# A helical minibinder against an insect EF-hand protein

The starting design was an 82-residue minibinder with three helices, modelled against an EF-hand domain-containing protein from Neoptera. Its third helix lay along a hydrophobic surface in the target's C-terminal half, while the other two also reached the N-terminal segment.

Target sequence: MEVIVFFLELQDELPQEQIDMLKKAFDAFDREKNGYIEAEMIGTILEMLGTRLDQDTLDDIIAEVDRERSGQLEFEEFVTLSARFLVEEDAEAMQQELREAFRLYDKEGNGYITTGTLREILRELDDKLTEEDLDNMIEEIDSDGSGTVDFDEFMEVMTGE

Starting binder sequence: NNESSKRKKAIKKLKRAAIKLALDASEDDPDKIFKKLIRAALSLARSIRRSDDDDDDEVIEEIFFLLILIFIFRAYFKKKKR

The two are predicted to dock like this:
Amino acid sequence: MEVIVFFLELQDELPQEQIDMLKKAFDAFDREKNGYIEAEMIGTILEMLGTRLDQDTLDDIIAEVDRERSGQLEFEEFVTLSARFLVEEDAEAMQQELREAFRLYDKEGNGYITTGTLREILRELDDKLTEEDLDNMIEEIDSDGSGTVDFDEFMEVMTGE
Amino acid sequence: NNESSKRKKAIKKLKRAAIKLALDASEDDPDKIFKKLIRAALSLARSIRRSDDDDDDEVIEEIFFLLILIFIFRAYFKKKKR
Repeated sequence: MEVIVFFLELQDELPQEQIDMLKKAFDAFDREKNGYIEAEMIGTILEMLGTRLDQDTLDDIIAEVDRERSGQLEFEEFVTLSARFLVEEDAEAMQQELREAFRLYDKEGNGYITTGTLREILRELDDKLTEEDLDNMIEEIDSDGSGTVDFDEFMEVMTGE
Repeated sequence: NNESSKRKKAIKKLKRAAIKLALDASEDDPDKIFKKLIRAALSLARSIRRSDDDDDDEVIEEIFFLLILIFIFRAYFKKKKR
């Protein structure tokens, strides 16, 4: 509940040029100029714009945006939904932020973060996690027993499927 | 009504959402939620950098802490699901 709403609230800020592009796409599917498009058409429109979503993901997002449950999306709601995918298209900027996050915890530039550092991060979160929980989580993450997580593994987890 | 206060509220919400996800193991596909949290955290960090406010370094570092936390949970759940 709050997670999806919070995420959508953070994604409402788009540059005007992207808003103009979305307006053109919306108008192409609202030929009768009703001011809305059918929610079932959103998957088709997003796929034409280069975004593939499974139906469950799409249904969840539409439910968050179409608060009146009308089965139809006005332009503002279409922009809100679309903002999520435009963020994904700026992948180079996102990867750079992930690299900076990794560097904060790999200050020596070794190319890895130690599992000791990861354990301290979990401990700072809250003391709800027991030492046994921390052990289990770290052992699962460090499956090869190296005591480290290198940058490639970090990026695969954060950007992968 | 300053921008720093709004950013701190956004980070608290994001941190609370990440904790709630970690505690709620009943989700059918938590990986969808992890992907959404990652995008939200990155978008917020990028938005803060575009504002070019000198006070933002601590806020950005809190977002980076949260990104590492999300990494830990996503890696853990991916391996447990295997």

On helix 3, binder residues Leu67, Ile68, Phe71, Ile72 and Phe73 met a cluster of target side chains that included Ile121, Leu122, Phe154 and Met158. Helix 2 added salt bridges, among them binder Arg46 to target Asp90 and binder Arg49 to target Glu97. All structures and binding outcomes here are computed predictions, with no affinity measurements behind them. Each step made one substitution in the parent sequence, meaning the best design up to that point.

## Helix 2 and the interface margin

Step 1 was L42E, at a helix 2 leucine that rested against target Met94 and Leu98. Predicted binding was reduced. The glutamate reached Met94 and Glu97 but no longer Leu98, and several binder contacts with target Val3 and Phe6 disappeared. The likely cost was trading a hydrophobic contact for a carboxylate next to another acid.

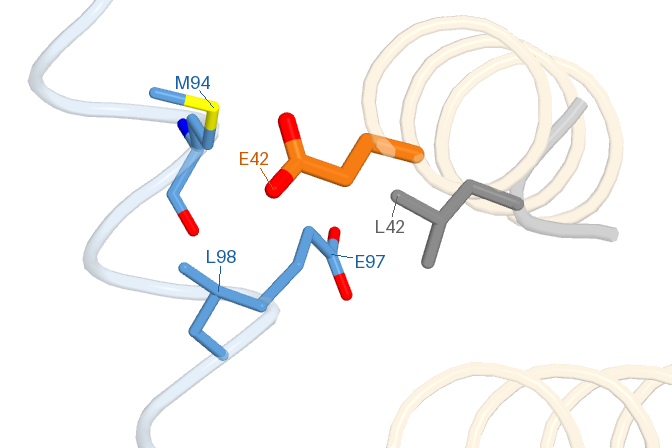
L42E with target Met94, Glu97 and Leu98, showing the old side chain in gray, the new one in orange and the target's residues in blue. Throughout, dashed lines are the polar contacts of just the one model drawn; the text follows the consensus of the predictions, so the two can differ.

Step 2, I33A, shortened a helix 2 side chain that touched target Val3. The substitution was expected to enhance affinity, and this design became the parent sequence. Ala33 only grazed target Ile4, and the binder shifted: helix 1 lost contacts with target Glu2, Val3 and Phe6, while binder Lys35 and Lys36 settled against target Glu161 and Gln11, respectively. The smaller residue may have allowed a better overall seating.

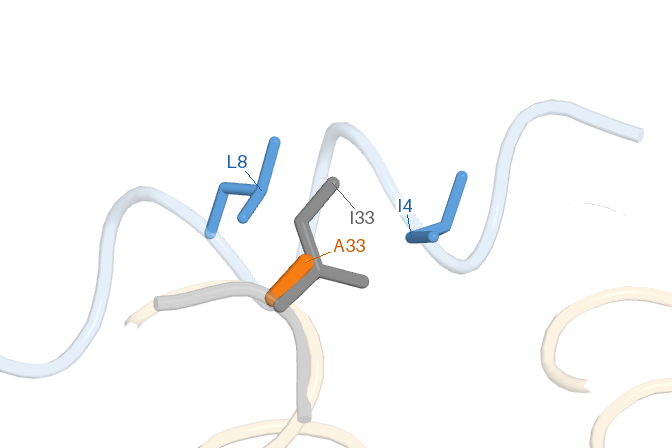
I33A near target Ile4 and Leu8, with the old binder superimposed on the new pose.

Step 3 introduced A17K in helix 1, where the alanine no longer had a consistent partner on the target. Predicted binding was essentially unchanged, and the parent sequence stayed as it was. Although the pose moved, the lysine found no lasting partner either, which probably explains why its extra length and charge were tolerated.

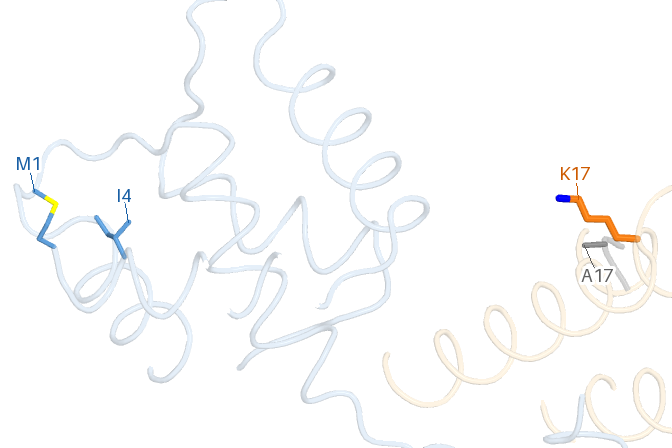
A17K with target Met1 and Ile4.

In step 4, D29I replaced a binder loop aspartate that had no regular contact with the target. This was predicted to impair binding. The isoleucine also stayed unengaged, but the binder moved, separating its Lys36 from target Gln11 and its Ala75 from target Ile141. Local contacts did not explain the result; an effect on loop conformation is possible.

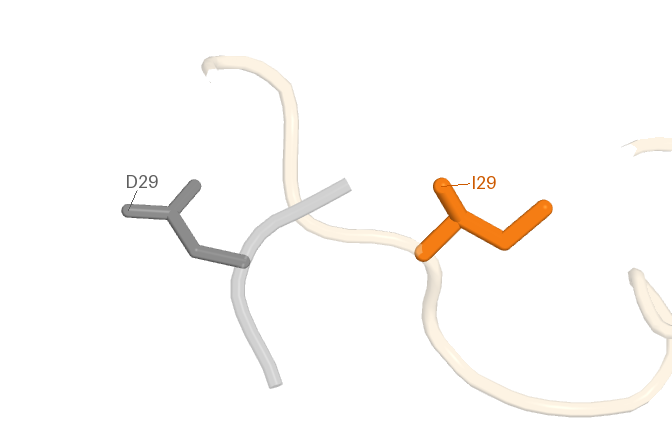
D29I, with the old binder superimposed on the new pose and no target residue near enough to draw.

## The hydrophobic core and its surroundings

Step 5, F71Y, added a hydroxyl to the helix 3 ring seated among target Val149, Phe154, Val157 and Met158. There was no appreciable predicted gain or loss, and the parent sequence kept phenylalanine. Tyrosine held the same partners, suggesting that the pocket could accommodate the hydroxyl without profiting from it.

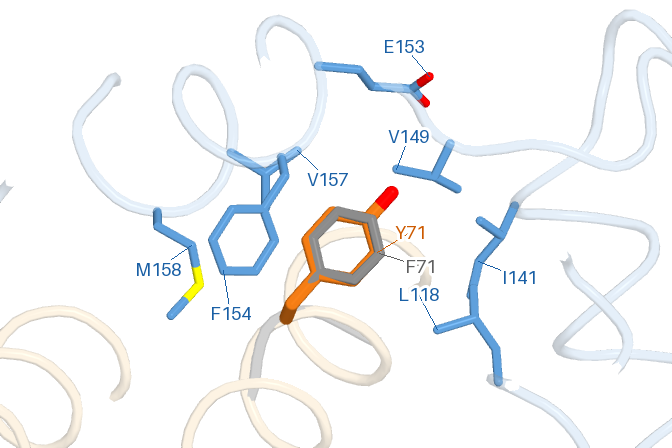
F71Y among target residues including Val149, Phe154, Val157 and Met158.

Step 6 made A45T, at a helix 2 alanine lying against target Glu97. It was predicted to destabilize the complex. Threonine still touched Glu97, but the pose shifted and binder Leu42 lost that contact, although binder Arg49 gained a salt bridge to target Glu100. A β-branched side chain may have fitted this helical position less comfortably.

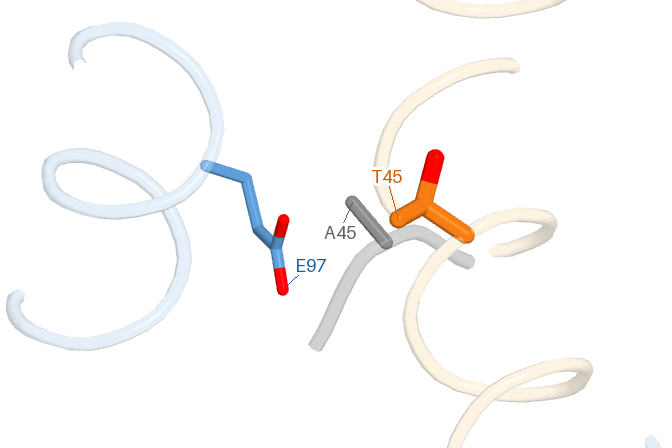
A45T beside target Glu97.

Step 7, F73V, removed a helix 3 ring that contacted target Leu122 and Met137. The result was a predicted loss of affinity. Valine made no persistent contact with the target, presumably because it was too short to reach these hydrophobic side chains.

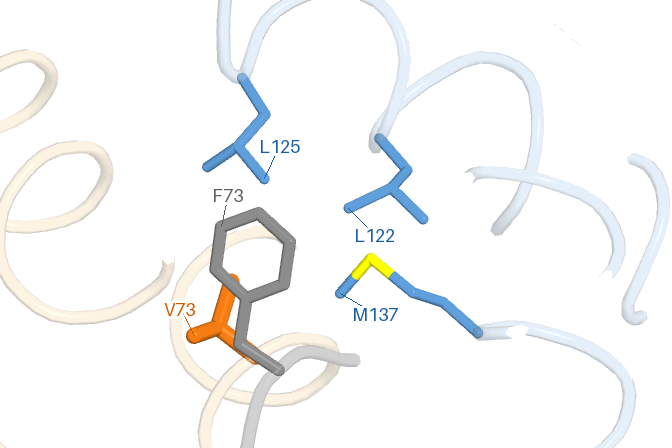
F73V with target Leu122, Leu125 and Met137.

Step 8 was K20R in helix 1. This lysine had paired with target Glu2 in the starting design but had no stable partner in the parent sequence. Predicted binding stayed about the same, and the substitution was not kept. Arginine was equally unattached, so exchanging one positive side chain for another apparently mattered little.

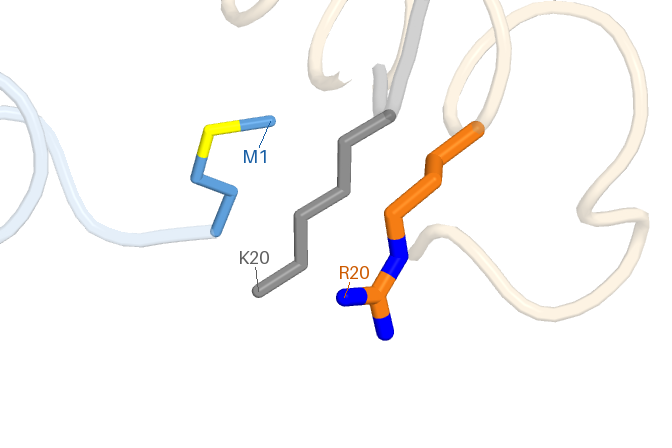
K20R with target Met1.

In step 9, I68L altered a helix 3 residue nestled against target Tyr105, Ile121 and Phe154. It was expected to reduce affinity. Leucine retained those partners and added target Ala101, while binder Ala45 lost touch with target Glu97. The contacts gave no clear explanation, though the site may prefer the shape of isoleucine. Reaching more neighbours need not mean fitting them better.

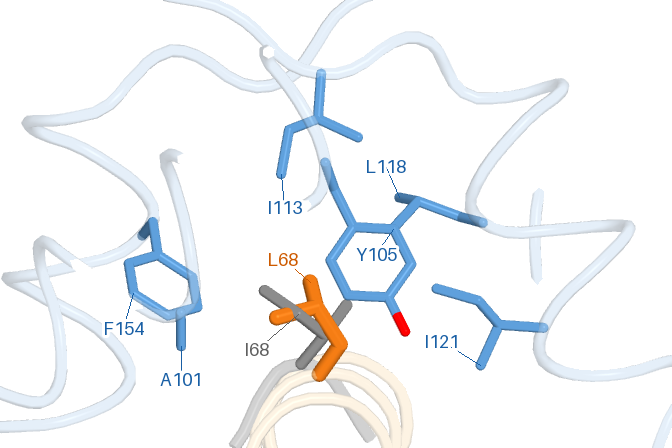
I68L among target residues including Ala101, Tyr105, Ile121 and Phe154.

Step 10, I72V, trimmed the isoleucine one turn further along, which met target Leu118, Ile121, Leu122 and Ile141. Predicted affinity held roughly level, and isoleucine stayed in the parent sequence. Valine lost Ile121 but kept the rest, and binder Leu23 and Phe73 both picked up target Leu129. Those additions may have offset the lost contact.

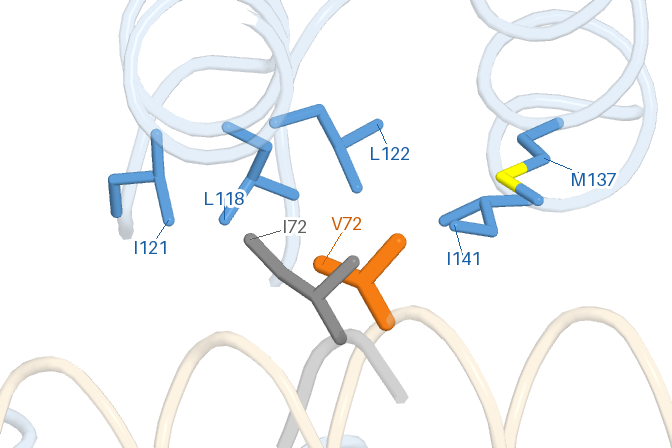
I72V with target Leu118, Ile121, Leu122, Met137 and Ile141.

## The helix 2 face and the aromatic residues of helix 3

Step 11 put A40E into helix 2, where the alanine sat against target Phe7. The effect on predicted binding was neutral, and the substitution was not carried forward. The binder shifted, leaving the glutamate without a consistent partner. The small contact with Phe7 therefore seemed dispensable.

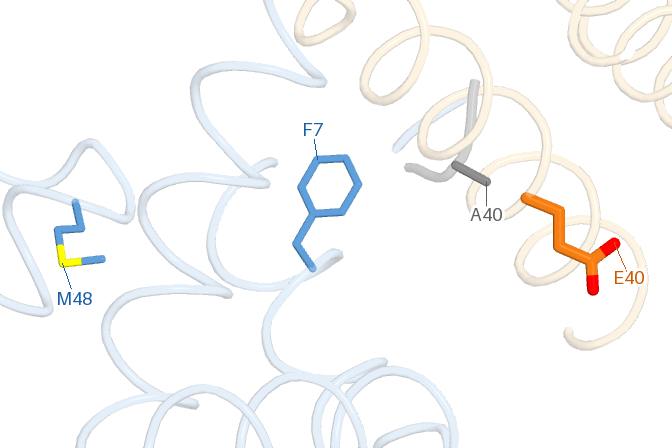
A40E with target Phe7 and Met48.

Step 12, I38L, changed the helix 2 residue leaning on target Met158. Predicted binding was reduced. Leucine still reached Met158, but the pose moved, bringing binder Ile70 onto the same methionine and parting binder Lys36 from target Gln11. As at position 68, side-chain branching may have mattered, but the contacts alone did not account for the loss.

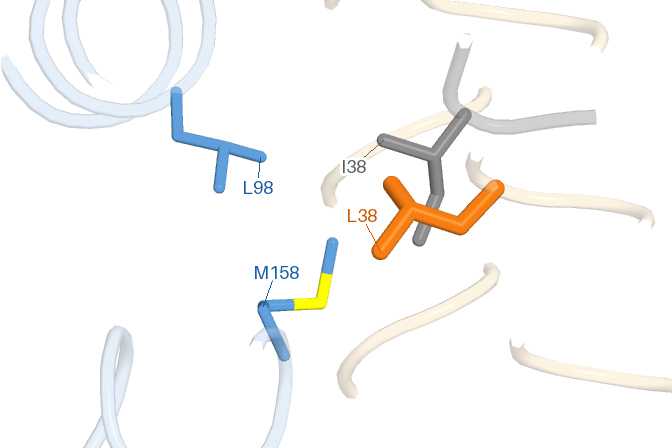
I38L with target Leu98 and Met158.

Step 13 was F73Y, at the binder ring that met target Leu122 and Met137. This was predicted to impair binding. Tyrosine preserved both contacts, while elsewhere binder Lys79 exchanged a hydrogen bond with target Ser143 for a salt bridge with Glu153. Taken with the valine result, this suggested a site needing both reach and a nonpolar tip, where a hydroxyl may be costly to bury.

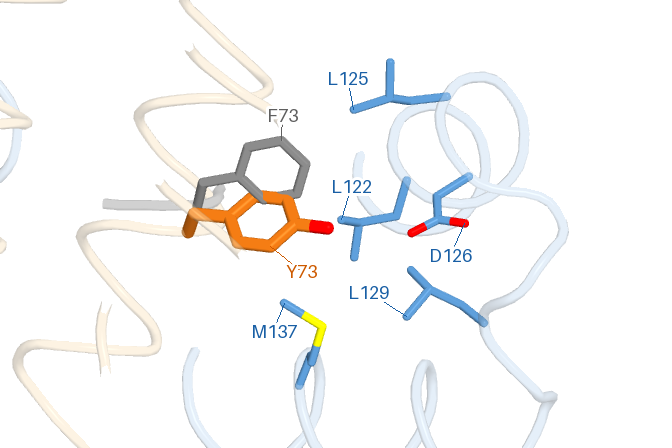
F73Y with target Leu122, Leu125, Asp126, Leu129 and Met137.

Step 14, K36D, reversed the charge of a helix 2 lysine that lay against target Phe7, Leu8 and Gln11. It was predicted to stabilize the complex and joined I33A in the parent sequence. The aspartate had no lasting target contact, and binder Asp31 was no longer close to the like-charged target Glu161. Relief of that repulsion may have helped, as may removing a lysine from a partly hydrophobic patch, but no direct new interaction explained the gain.

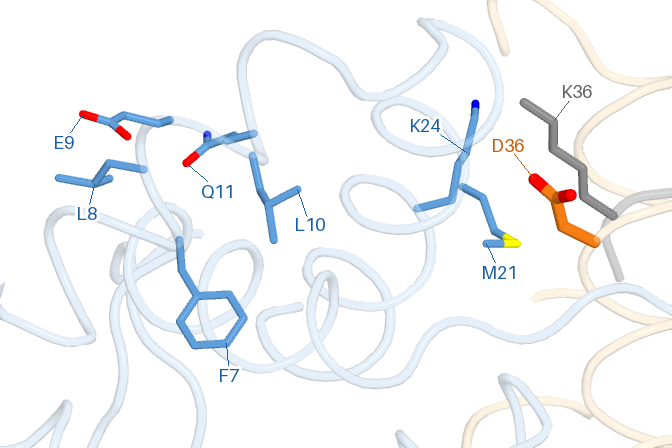
K36D with target residues including Phe7, Leu8, Gln11 and Lys24.

Step 15, F71L, put an aliphatic side chain in place of the binder ring enclosed by target Val149, Phe154, Val157 and Met158. The predicted loss of binding was large. The binder could no longer be placed reliably on the target, so the leucine's contacts could not be described. Since tyrosine had been tolerated, this pocket probably depended on the size and flat shape of an aromatic ring.

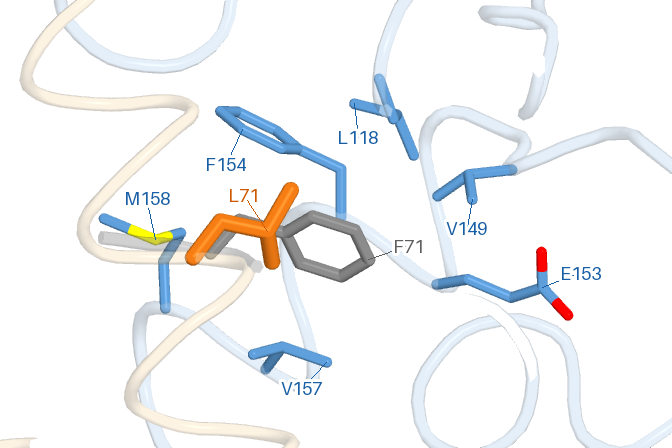
F71L with target residues including Val149, Phe154, Val157 and Met158.

## The interface as a whole

The best design was I33A+K36D, whose predicted binding was greatly improved over the start.

Final binder sequence: NNESSKRKKAIKKLKRAAIKLALDASEDDPDKAFKDLIRAALSLARSIRRSDDDDDDEVIEEIFFLLILIFIFRAYFKKKKR

In its confidently modelled complex, helix 3 sat much as before, but contacts with the target's N-terminal half differed. Binder Lys9 and Lys13 touched target Met41 and Phe29, binder Ala40 and Ser43 met target Met48, and binder Arg7 and Glu27 formed salt bridges with target Glu47 and Lys24.

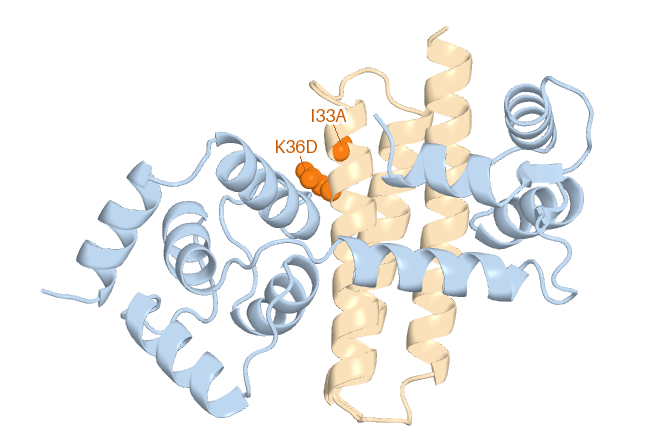
The whole final complex, with the target in pale blue, the binder in pale orange and the I33A+K36D side chains as orange spheres.

The predictions favor a binder that presents a hydrophobic helix to the target's C-terminal half. That means an aromatic ring at binder position 71, phenylalanine at 73 and isoleucine at 68, with either isoleucine or valine at 72. On helix 2 they favor Ile38, Leu42 and a small Ala45. The salt bridges from binder Arg46 and Arg49 were present in both the starting and final designs, although neither residue was varied.

The predicted gains came at the margin, from a small alanine at 33 and an aspartate at 36, where longer side chains had touched the target's N-terminal segment. The predictions argue against losing the ring at 71, shortening or hydroxylating 73, placing an acid at 42 or putting isoleucine in the loop at 29. Even the mild-looking exchange of isoleucine for leucine is disfavored at 38 and 68.